# Reading a lysine-lined strand: variants of a helical minibinder

A glutamate stands out on this target's surface: it ends a short stretch of strand that reads tyrosine, lysine, serine, lysine, glutamate. A binder here meets positive charge, then negative charge, within a few residues. The target is a putative DNA-binding protein from Desulfomonile tiedjei with a PD1-like DNA-binding motif; the sequence shown may be one domain of it. The binder is a minibinder of 91 residues.

Target sequence: MSEPFFARLPKDADLLDSITGAFKERSISKASFTVIGAVEGAVLAYYDHQERTYKSKEFSGLMEITSCSGNVSFKDGQIFVHAHIILAGHDFQCYGGHLMQGAKIFAAELHGVPIPGETPERRFDDPTGLFLWAEK

Starting design: SYFGGLKFSPANEESLARIIEMYVNEMAGLVRRLDRIEKELEASGFSEEGVADAKKEVEETYDQMEESVRVFKRRMSVLMDRVRRENAEAQ

Co-folded model of the target and the binder:
Amino acid sequence: MSEPFFARLPKDADLLDSITGAFKERSISKASFTVIGAVEGAVLAYYDHQERTYKSKEFSGLMEITSCSGNVSFKDGQIFVHAHIILAGHDFQCYGGHLMQGAKIFAAELHGVPIPGETPERRFDDPTGLFLWAEK
Amino acid sequence: SYFGGLKFSPANEESLARIIEMYVNEMAGLVRRLDRIEKELEASGFSEEGVADAKKEVEETYDQMEESVRVFKRRMSVLMDRVRRENAEAQ
Repeated sequence: MSEPFFARLPKDADLLDSITGAFKERSISKASFTVIGAVEGAVLAYYDHQERTYKSKEFSGLMEITSCSGNVSFKDGQIFVHAHIILAGHDFQCYGGHLMQGAKIFAAELHGVPIPGETPERRFDDPTGLFLWAEK
Repeated sequence: SYFGGLKFSPANEESLARIIEMYVNEMAGLVRRLDRIEKELEASGFSEEGVADAKKEVEETYDQMEESVRVFKRRMSVLMDRVRRENAEAQ
């Protein structure tokens, strides 16, 4: 039975990988979380419903993590982090999307909340083309 | 394993392979889109509207290819920063 936790994620590491690592090193497979901080650059994605695929965009420069939240579950039997993020640039313009590898941490503070019970497994969902939890 | 004189951990090797695979898959999809655009142009009988549509779609496809390169470079840069740091710490 795991307790909620705070973790400072390492500077210069990848944000998505570091969130994933924090849950893996604690053996937590079912959780919610939030992150605030700042990154240098990022890759964000948007799911294109017509093509049924993610479209990615590269962002450069220092940006504030104004919001980052997500969940932890299983995909292919492995701990899997699904996160969405909103980043603010130097002109306070915001960019949001699905968090991908490519964001280098300047400072990041994670608040992780384990959830008891069986960890859901992501499966391919034909209607959406996404890997989603089963609704049962 | 070593690549370019740098030691890659098994985790870093996996990340490298994933970055390359995602880039290759994205580019392959964009090349297939160019093929579809050509076929649609031919189906239009090379009409004035068909030519205009094909031009716009090709330009959009090339813009997406340029974005895919920027994404690949960023992912690689973050990985390589980590790999270089780990190699320096091992000394």

Every structure here is modelled, and every reported effect rests on a structure prediction model's scoring of the interface, not on a measurement.

The glutamate is target E58, and the stretch before it is Y54, K55, S56 and K57. In the starting model, binder helix 2 lies along it: V71 rests on V43, S56, K57 and E58, while R74 pairs with E40 and E58. Further along the helix, V78 meets the loop residues D14 and G102. Helix 1 adds R33, which pairs with E51. Each variant below changes the running best, which at first is this starting design.

## R33Y

Binder R33, on helix 1, forms a salt bridge with target E51 but also sits close to K55, a like charge. What happens when the substitution R33Y trades the charge for an aromatic ring?

Prediction: the variant is predicted to destabilize the complex by a large margin, so the starting design remains the running best. The model no longer places the binder with confidence, so no new contacts can be read. A likely reason is that neutral tyrosine cannot replace arginine's charge pairing with E51.

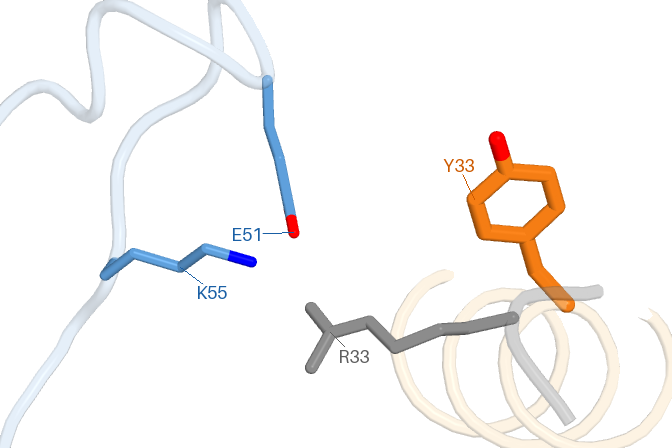
R33Y laid onto the earlier design's pose, with the old side chain gray, the new one orange and target residues E51 and K55 blue. These views use one predicted model apiece and draw its polar contacts as dashes; the description keeps to bonds found in a majority of the models.

## R70Y and V71W

On helix 2, binder R70 lies against target E58, and V71 touches V43, S56, K57 and E58. Can this face carry two large aromatic residues, through R70Y and V71W together?

Prediction: predicted affinity decreases greatly, and the running best is unchanged. Again the pose is too uncertain to give contacts. The added bulk may not fit where valine sat close to the strand, but the pair cannot show which substitution matters more.

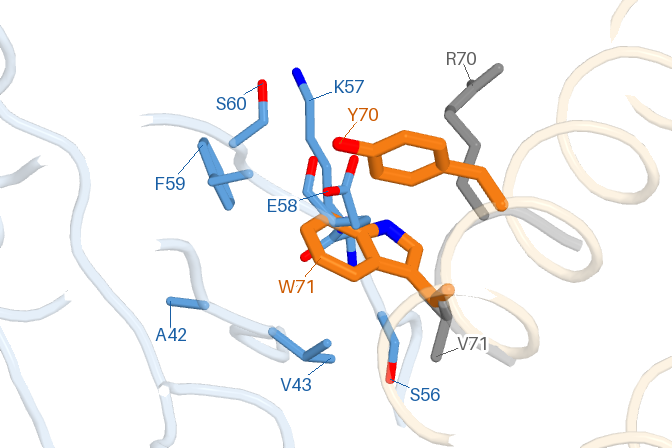
R70Y and V71W laid onto the earlier design's pose, near target residues V43, S56, K57 and E58.

## Q64R and V78L

Binder Q64 is only loosely near target K55, while V78 rests on D14 and G102. Do a longer, charged side chain (Q64R) and a slightly larger nonpolar one (V78L) improve helix 2?

Prediction: the variant performs about the same in silico, and the running best stays. R64 pairs with target D48 and lies along K55; L78 extends its contact to A103 and K104. Meanwhile R74 loses its salt bridge with E40 and its contact with A42. Gains and losses may simply offset each other.

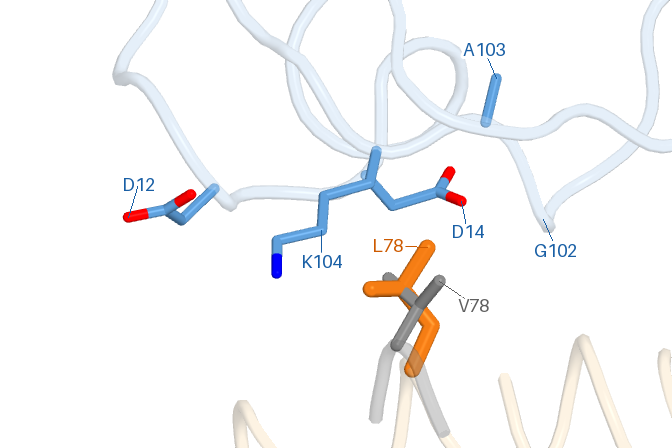
V78L beside target residues D14, G102, A103 and K104.

## M22Q and R33Q

Binder M22 sits at the edge of contact with target M100, and R33 still pairs with E51. Does polar, uncharged glutamine serve at both helix 1 positions?

Prediction: this variant underperforms by a wide margin in silico and is not carried forward. No dependable pose emerges. As with R33Y, the arginine's charge is gone, which may be the cause, though M22Q changes at the same time.

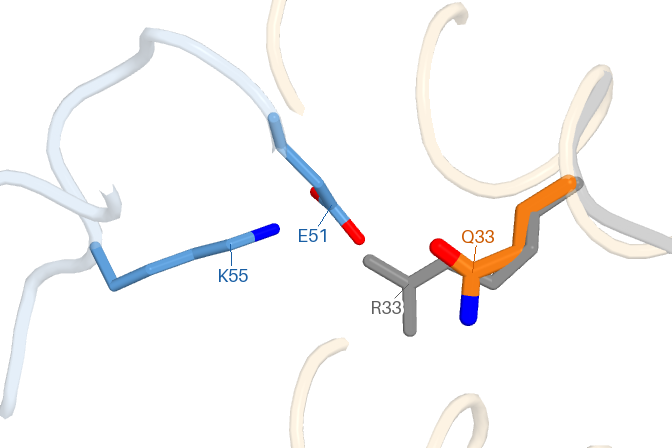
R33Q laid onto the earlier design's pose, with target residues E51 and K55.

## S15T

Binder S15, on helix 1, only grazes target Q101. Is the single extra methyl group of S15T enough to matter?

Prediction: the variant is predicted to stabilize the complex, and it becomes the running best. T15 now rests on Q101, probably because the methyl adds surface to a contact that was marginal. Elsewhere, R75 gains hydrogen bonds to Q101 and E26 gains one to S56.

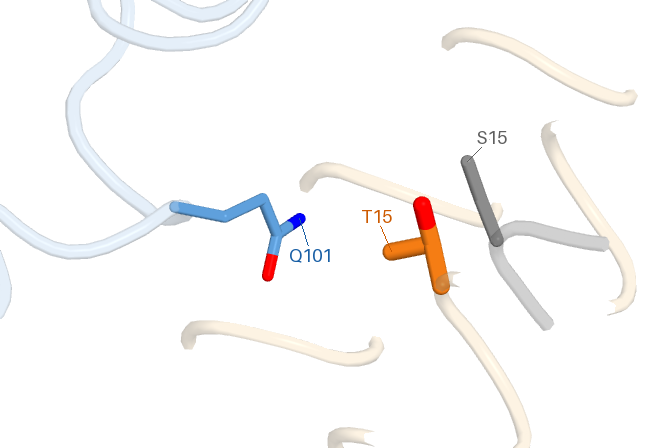
S15T beside target residue Q101.

## V78F

With T15 in place, binder V78 still rests on target D14 and G102. Does the much larger, aromatic side chain of V78F make better use of this loop?

Prediction: predicted affinity decreases. F78 touches more of the target, adding A103 and K104, but R74 loses its salt bridge with E40 and R75 loses its backbone hydrogen bond to Q101. The ring may be too large for its present surroundings. The running best keeps V78.

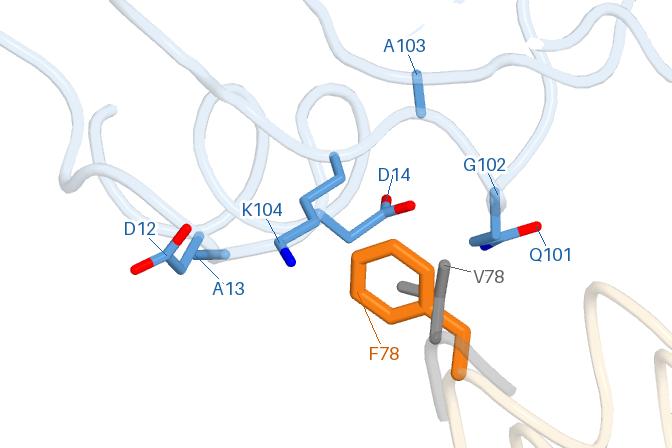
V78F among target residues D14, G102, A103 and K104.

## R33N and R74I

Binder R33 pairs with target E51. R74 is the busiest residue of helix 2: it forms salt bridges with E40 and E58 and hydrogen bonds to the backbone of E40, F59 and G102. Can shorter R33N and nonpolar R74I take over?

Prediction: the complex is predicted to be strongly destabilized, and the running best stands. No confident placement survives. Both substitutions remove a positive charge that faced target glutamates, a plausible shared cause that this pair cannot divide between them.

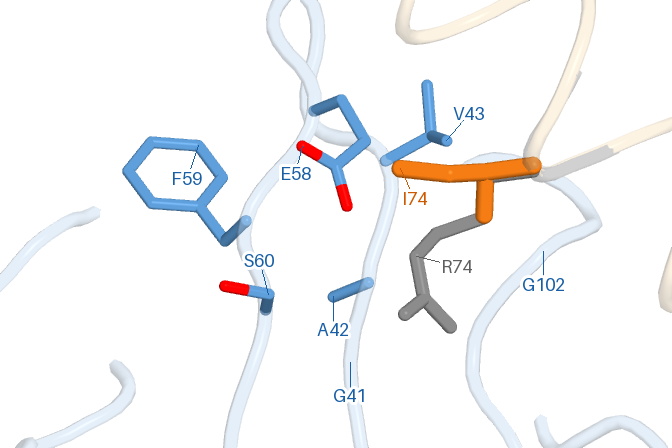
R74I laid onto the earlier design's pose, near target residues G41, V43, E58 and G102.

## N12Q and V78F

Binder N12, on helix 1, has no steady target contact, while V78 rests on target D14 and G102. Does V78F fare differently when N12Q accompanies it?

Prediction: the variant underperforms the running best in silico and is set aside. Q12 still touches nothing steadily. F78 reaches D14 and K104, while R70 loses its contact with E58 and R74 its salt bridge with E40. As before, the larger ring may sit poorly among unchanged neighbors.

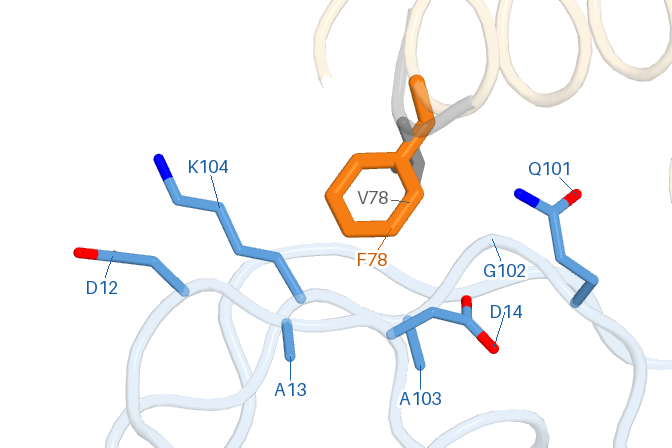
V78F, from the variant with N12Q, near target residues D14, G102 and K104.

## R75Q and V78F

Binder R75 touches target V43 and Q101 and forms hydrogen bonds to Q101; V78 rests on D14 and G102. What if the phenylalanine arrives together with a shorter, neutral neighbor, R75Q?

Prediction: this variant outperforms the running best in silico and replaces it. Q75 keeps a hydrogen bond to the backbone of Q101, and F78 rests on G102 and K104. E14 now pairs with K24, T15 bonds to D17, and R18 lies on F80. R74 still loses its salt bridge with E40, so that loss is not decisive. The smaller glutamine may leave more room for the ring, though R75Q is not tested alone.

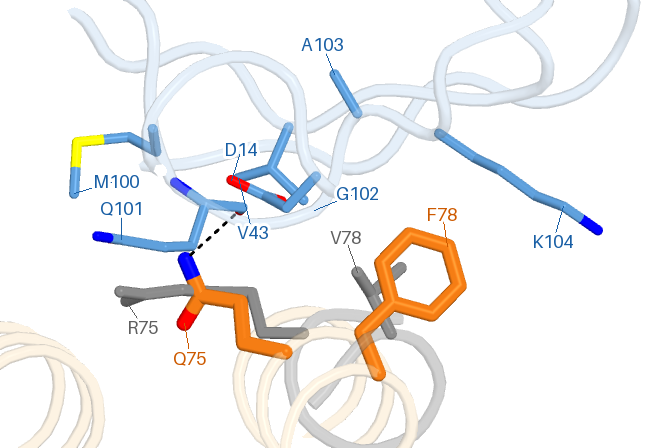
R75Q and V78F near target residues V43, Q101, G102 and K104.

## T15S and R18E

In the new running best, binder T15 forms a hydrogen bond to target D17 and touches Q101, while R18 lies on F80. What follows from removing the methyl (T15S) and reversing a charge (R18E)?

Prediction: predicted affinity decreases, so T15 and R18 stay. S15 is left at the margin of D17 and Q101, and E18 forms a hydrogen bond to Q101. Loss of the threonine methyl probably contributes, in keeping with the gain from S15T; the share of R18E is unresolved.

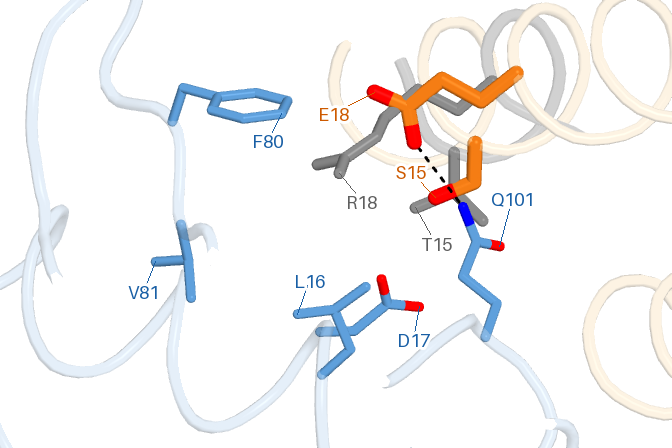
T15S and R18E near target residues D17, F80 and Q101.

## M22Y and E67Y

Binder M22 now touches target Y54 and M100. On helix 2, E67 lies against K57 and forms a hydrogen bond to the backbone of E58. Does tyrosine suit both places?

Prediction: the variant is predicted to destabilize the complex by a large margin, leaving the running best as it was. Yet Y67 keeps the contacts of E67, and Y22 loses only Y54. The contacts do not account for so large a drop.

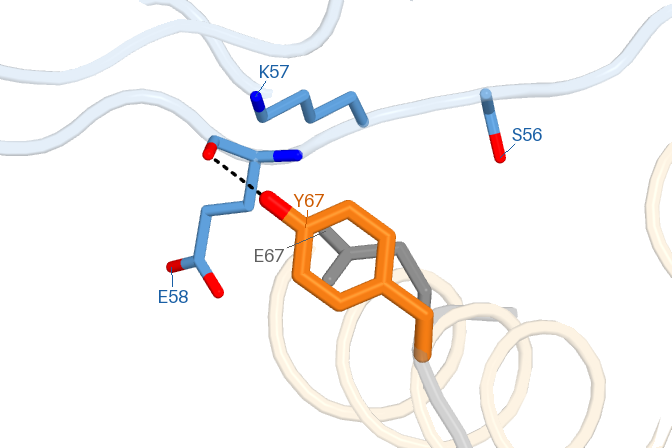
E67Y beside target residues S56, K57 and E58.

## E67D and R74L

Binder E67 keeps its contacts with target K57 and E58. R74 pairs with E58 and forms hydrogen bonds to the backbone of E40 and G102. Can a shorter acid (E67D) and a nonpolar side chain (R74L) do the same work?

Prediction: no; the variant underperforms in silico, and the running best is kept. D67 barely reaches S56, and L74 touches only E58. Leucine cannot supply arginine's charge or hydrogen bonds, a likely part of the loss, while the shorter aspartate may add to it.

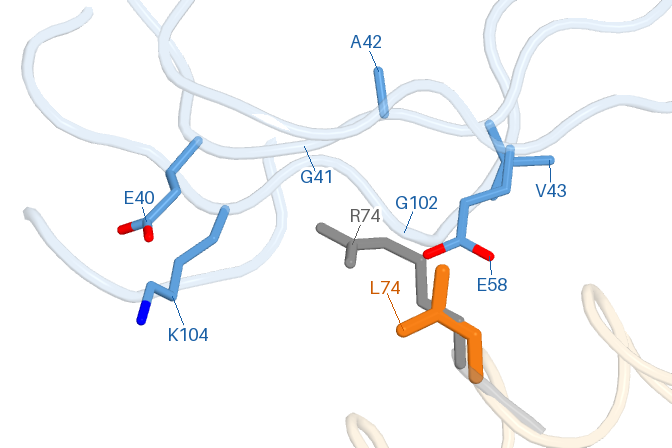
R74L near target residues E40, G41, E58 and G102.

## M22D and E67M

Binder M22 touches target Y54 and M100, and E67 meets K57 and E58. What does the reverse arrangement do, with an acid on helix 1 (M22D) and a flexible nonpolar side chain on helix 2 (E67M)?

Prediction: predicted affinity increases, and this variant becomes the running best. D22 still touches M100 but not Y54; M67 rests on K57 and E58, and Q64 gains contact with K55. Methionine may help by removing a negative charge near E58, but the two substitutions are never separated.

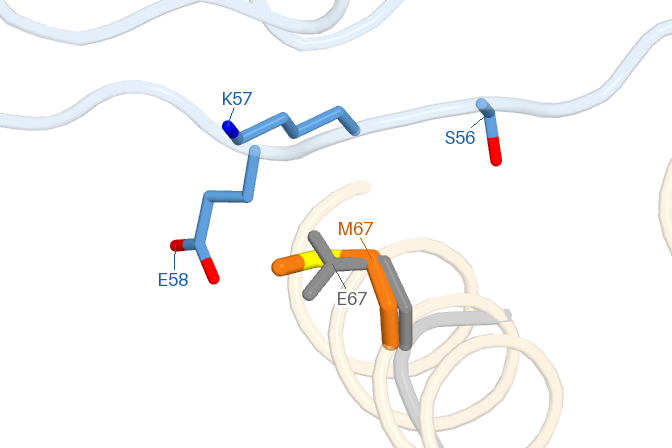
E67M beside target residues S56, K57 and E58.

## R82Q

Binder R82, near the end of helix 2, forms a salt bridge with target D17. How much does the complex rely on it?

Prediction: hardly at all; the variant scores about level with the running best, which is retained. Q82 comes only loosely near A13, while R85 gains a hydrogen bond to the backbone of D12. The salt bridge may repay little because both charges must give up water to form it.

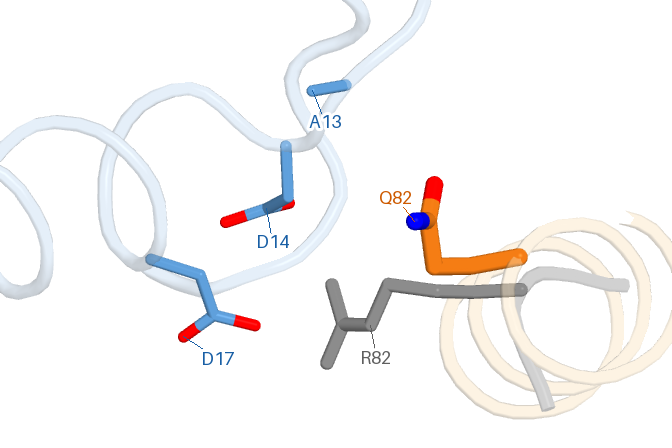
R82Q near target residues A13, D14 and D17.

## N12Q

Binder N12 has no steady contact with the target. Does lengthening it by one carbon, as N12Q, change anything?

Prediction: predicted affinity is essentially unchanged, and N12 stays in the running best. Q12 makes no steady contact either, which fits a position that takes little part in the interface.

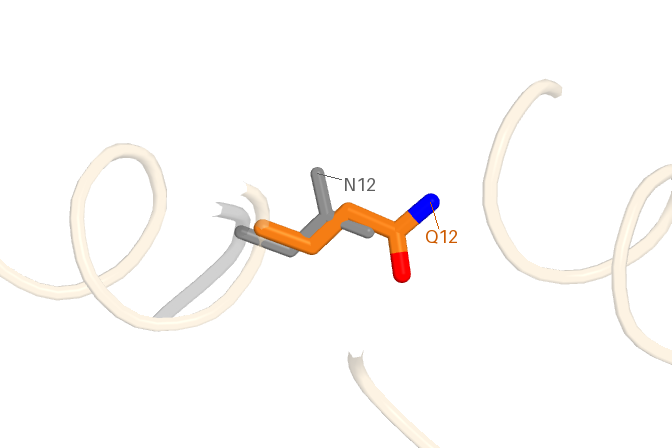
N12Q, with no target residue close enough to be drawn.

## D35A and R82Q

Binder D35, on helix 1, touches nothing steadily on the target, while R82 pairs with D17. Does removing both charges at once have an effect?

Prediction: the variant neither outperforms nor underperforms the running best noticeably in silico, and is not carried forward. Neither new residue holds a steady contact, and R74 loses its salt bridge with E58. Little change is in line with R82Q alone; the contacts do not show what offsets the R74 loss.

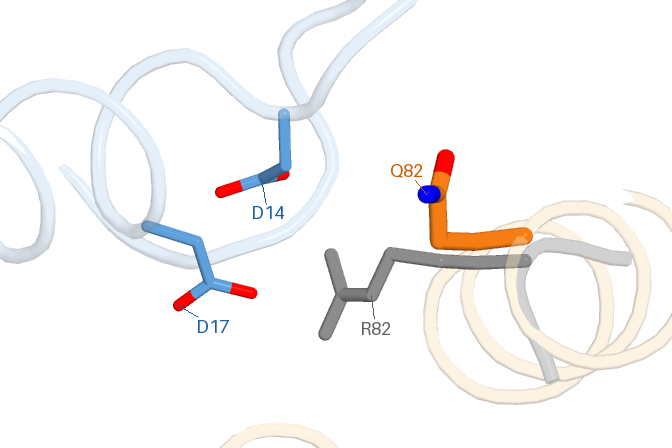
R82Q, from the variant with D35A, near target residues D14 and D17.

## M67H and F78Y

Binder M67 rests on target K57 and E58, and F78 on A13, D14, G102 and K104. Both are nonpolar. Do polar relatives, M67H and F78Y, gain by adding hydrogen bonds?

Prediction: the complex is predicted to be much less stable, and the running best holds. H67 does bond to the backbone of S56 and E58, and Y78 to that of D12, A13 and D14, but Y78 no longer rests on G102 or K104. The added polarity may cost more than the new bonds return, with the two effects unseparated.

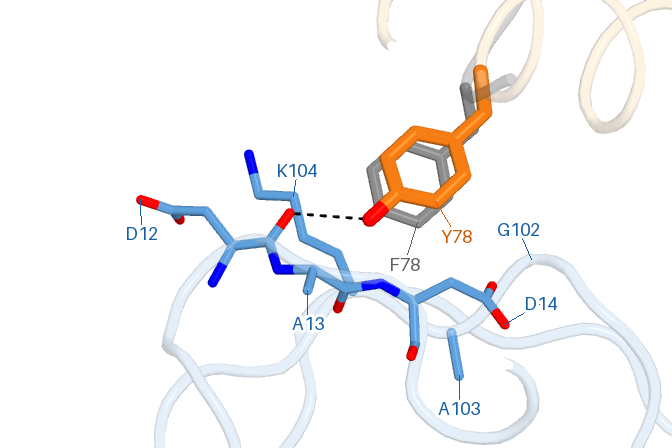
F78Y near target residues D12, A13, D14, G102 and K104.

## N12Q and R82Q

Binder N12 is free of steady contacts, and R82 pairs with target D17. Do two substitutions that each change little alone add up to something together?

Prediction: they do not; the variant is about equal to the running best, which stays in place. Q12 remains without contact, Q82 only skirts D12 and A13, and R74 loses its salt bridge with E58. Both positions again appear tolerant.

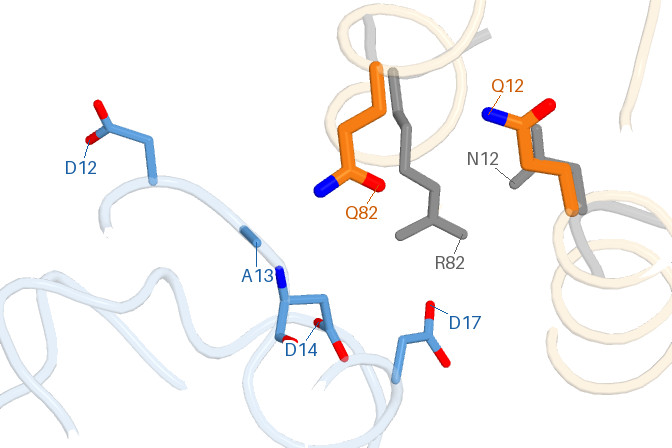
N12Q and R82Q near target residues D12, A13, D14 and D17.

## The overall best

The best design carries S15T, M22D, E67M, R75Q and V78F. Compared with the starting design, its predicted affinity is far higher, and the model places it with confidence.

Final design: SYFGGLKFSPANEETLARIIEDYVNEMAGLVRRLDRIEKELEASGFSEEGVADAKKEVEETYDQMEMSVRVFKRQMSFLMDRVRRENAEAQ

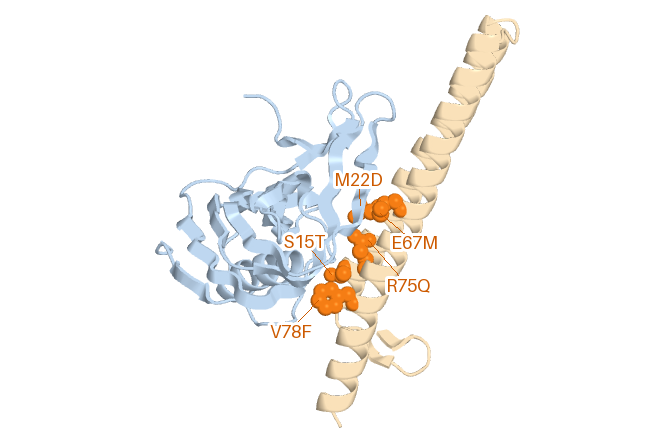
The whole final complex, target pale blue and binder pale orange, with the side chains that differ from the start as orange spheres.

## What this target wants from a binder

The predictions favor a helix 2 that matches the strand's mixed character. Arginine at 74 answers target E58 and reaches the backbone of E40 and G102; both nonpolar replacements lose, though each has a partner substitution. V71 fits against V43, S56, K57 and E58, and the one attempt at larger aromatics here, made at 70 and 71 together, fails badly. At 67, methionine is favored in company with D22, while aspartate, tyrosine and histidine all appear in losing pairs.

Near the loop containing G102, position 78 favors phenylalanine, but only alongside Q75; with R75 present, the same ring lowers the prediction. Tyrosine at 78 appears only in a losing pair, despite its extra hydrogen bonds.

On helix 1, position 33 calls for arginine near target E51: R33Y fails alone, and glutamine and asparagine fail in pairs. Position 15 favors threonine over serine beside Q101. Positions 12 and 82 tolerate glutamine, so they offer freedom rather than affinity.

What to avoid, then, is removing the positive charge at 33 or 74, crowding the strand with large rings, and counting contacts as if each were a gain. Several variants here add contacts or hydrogen bonds and are still predicted to bind less well.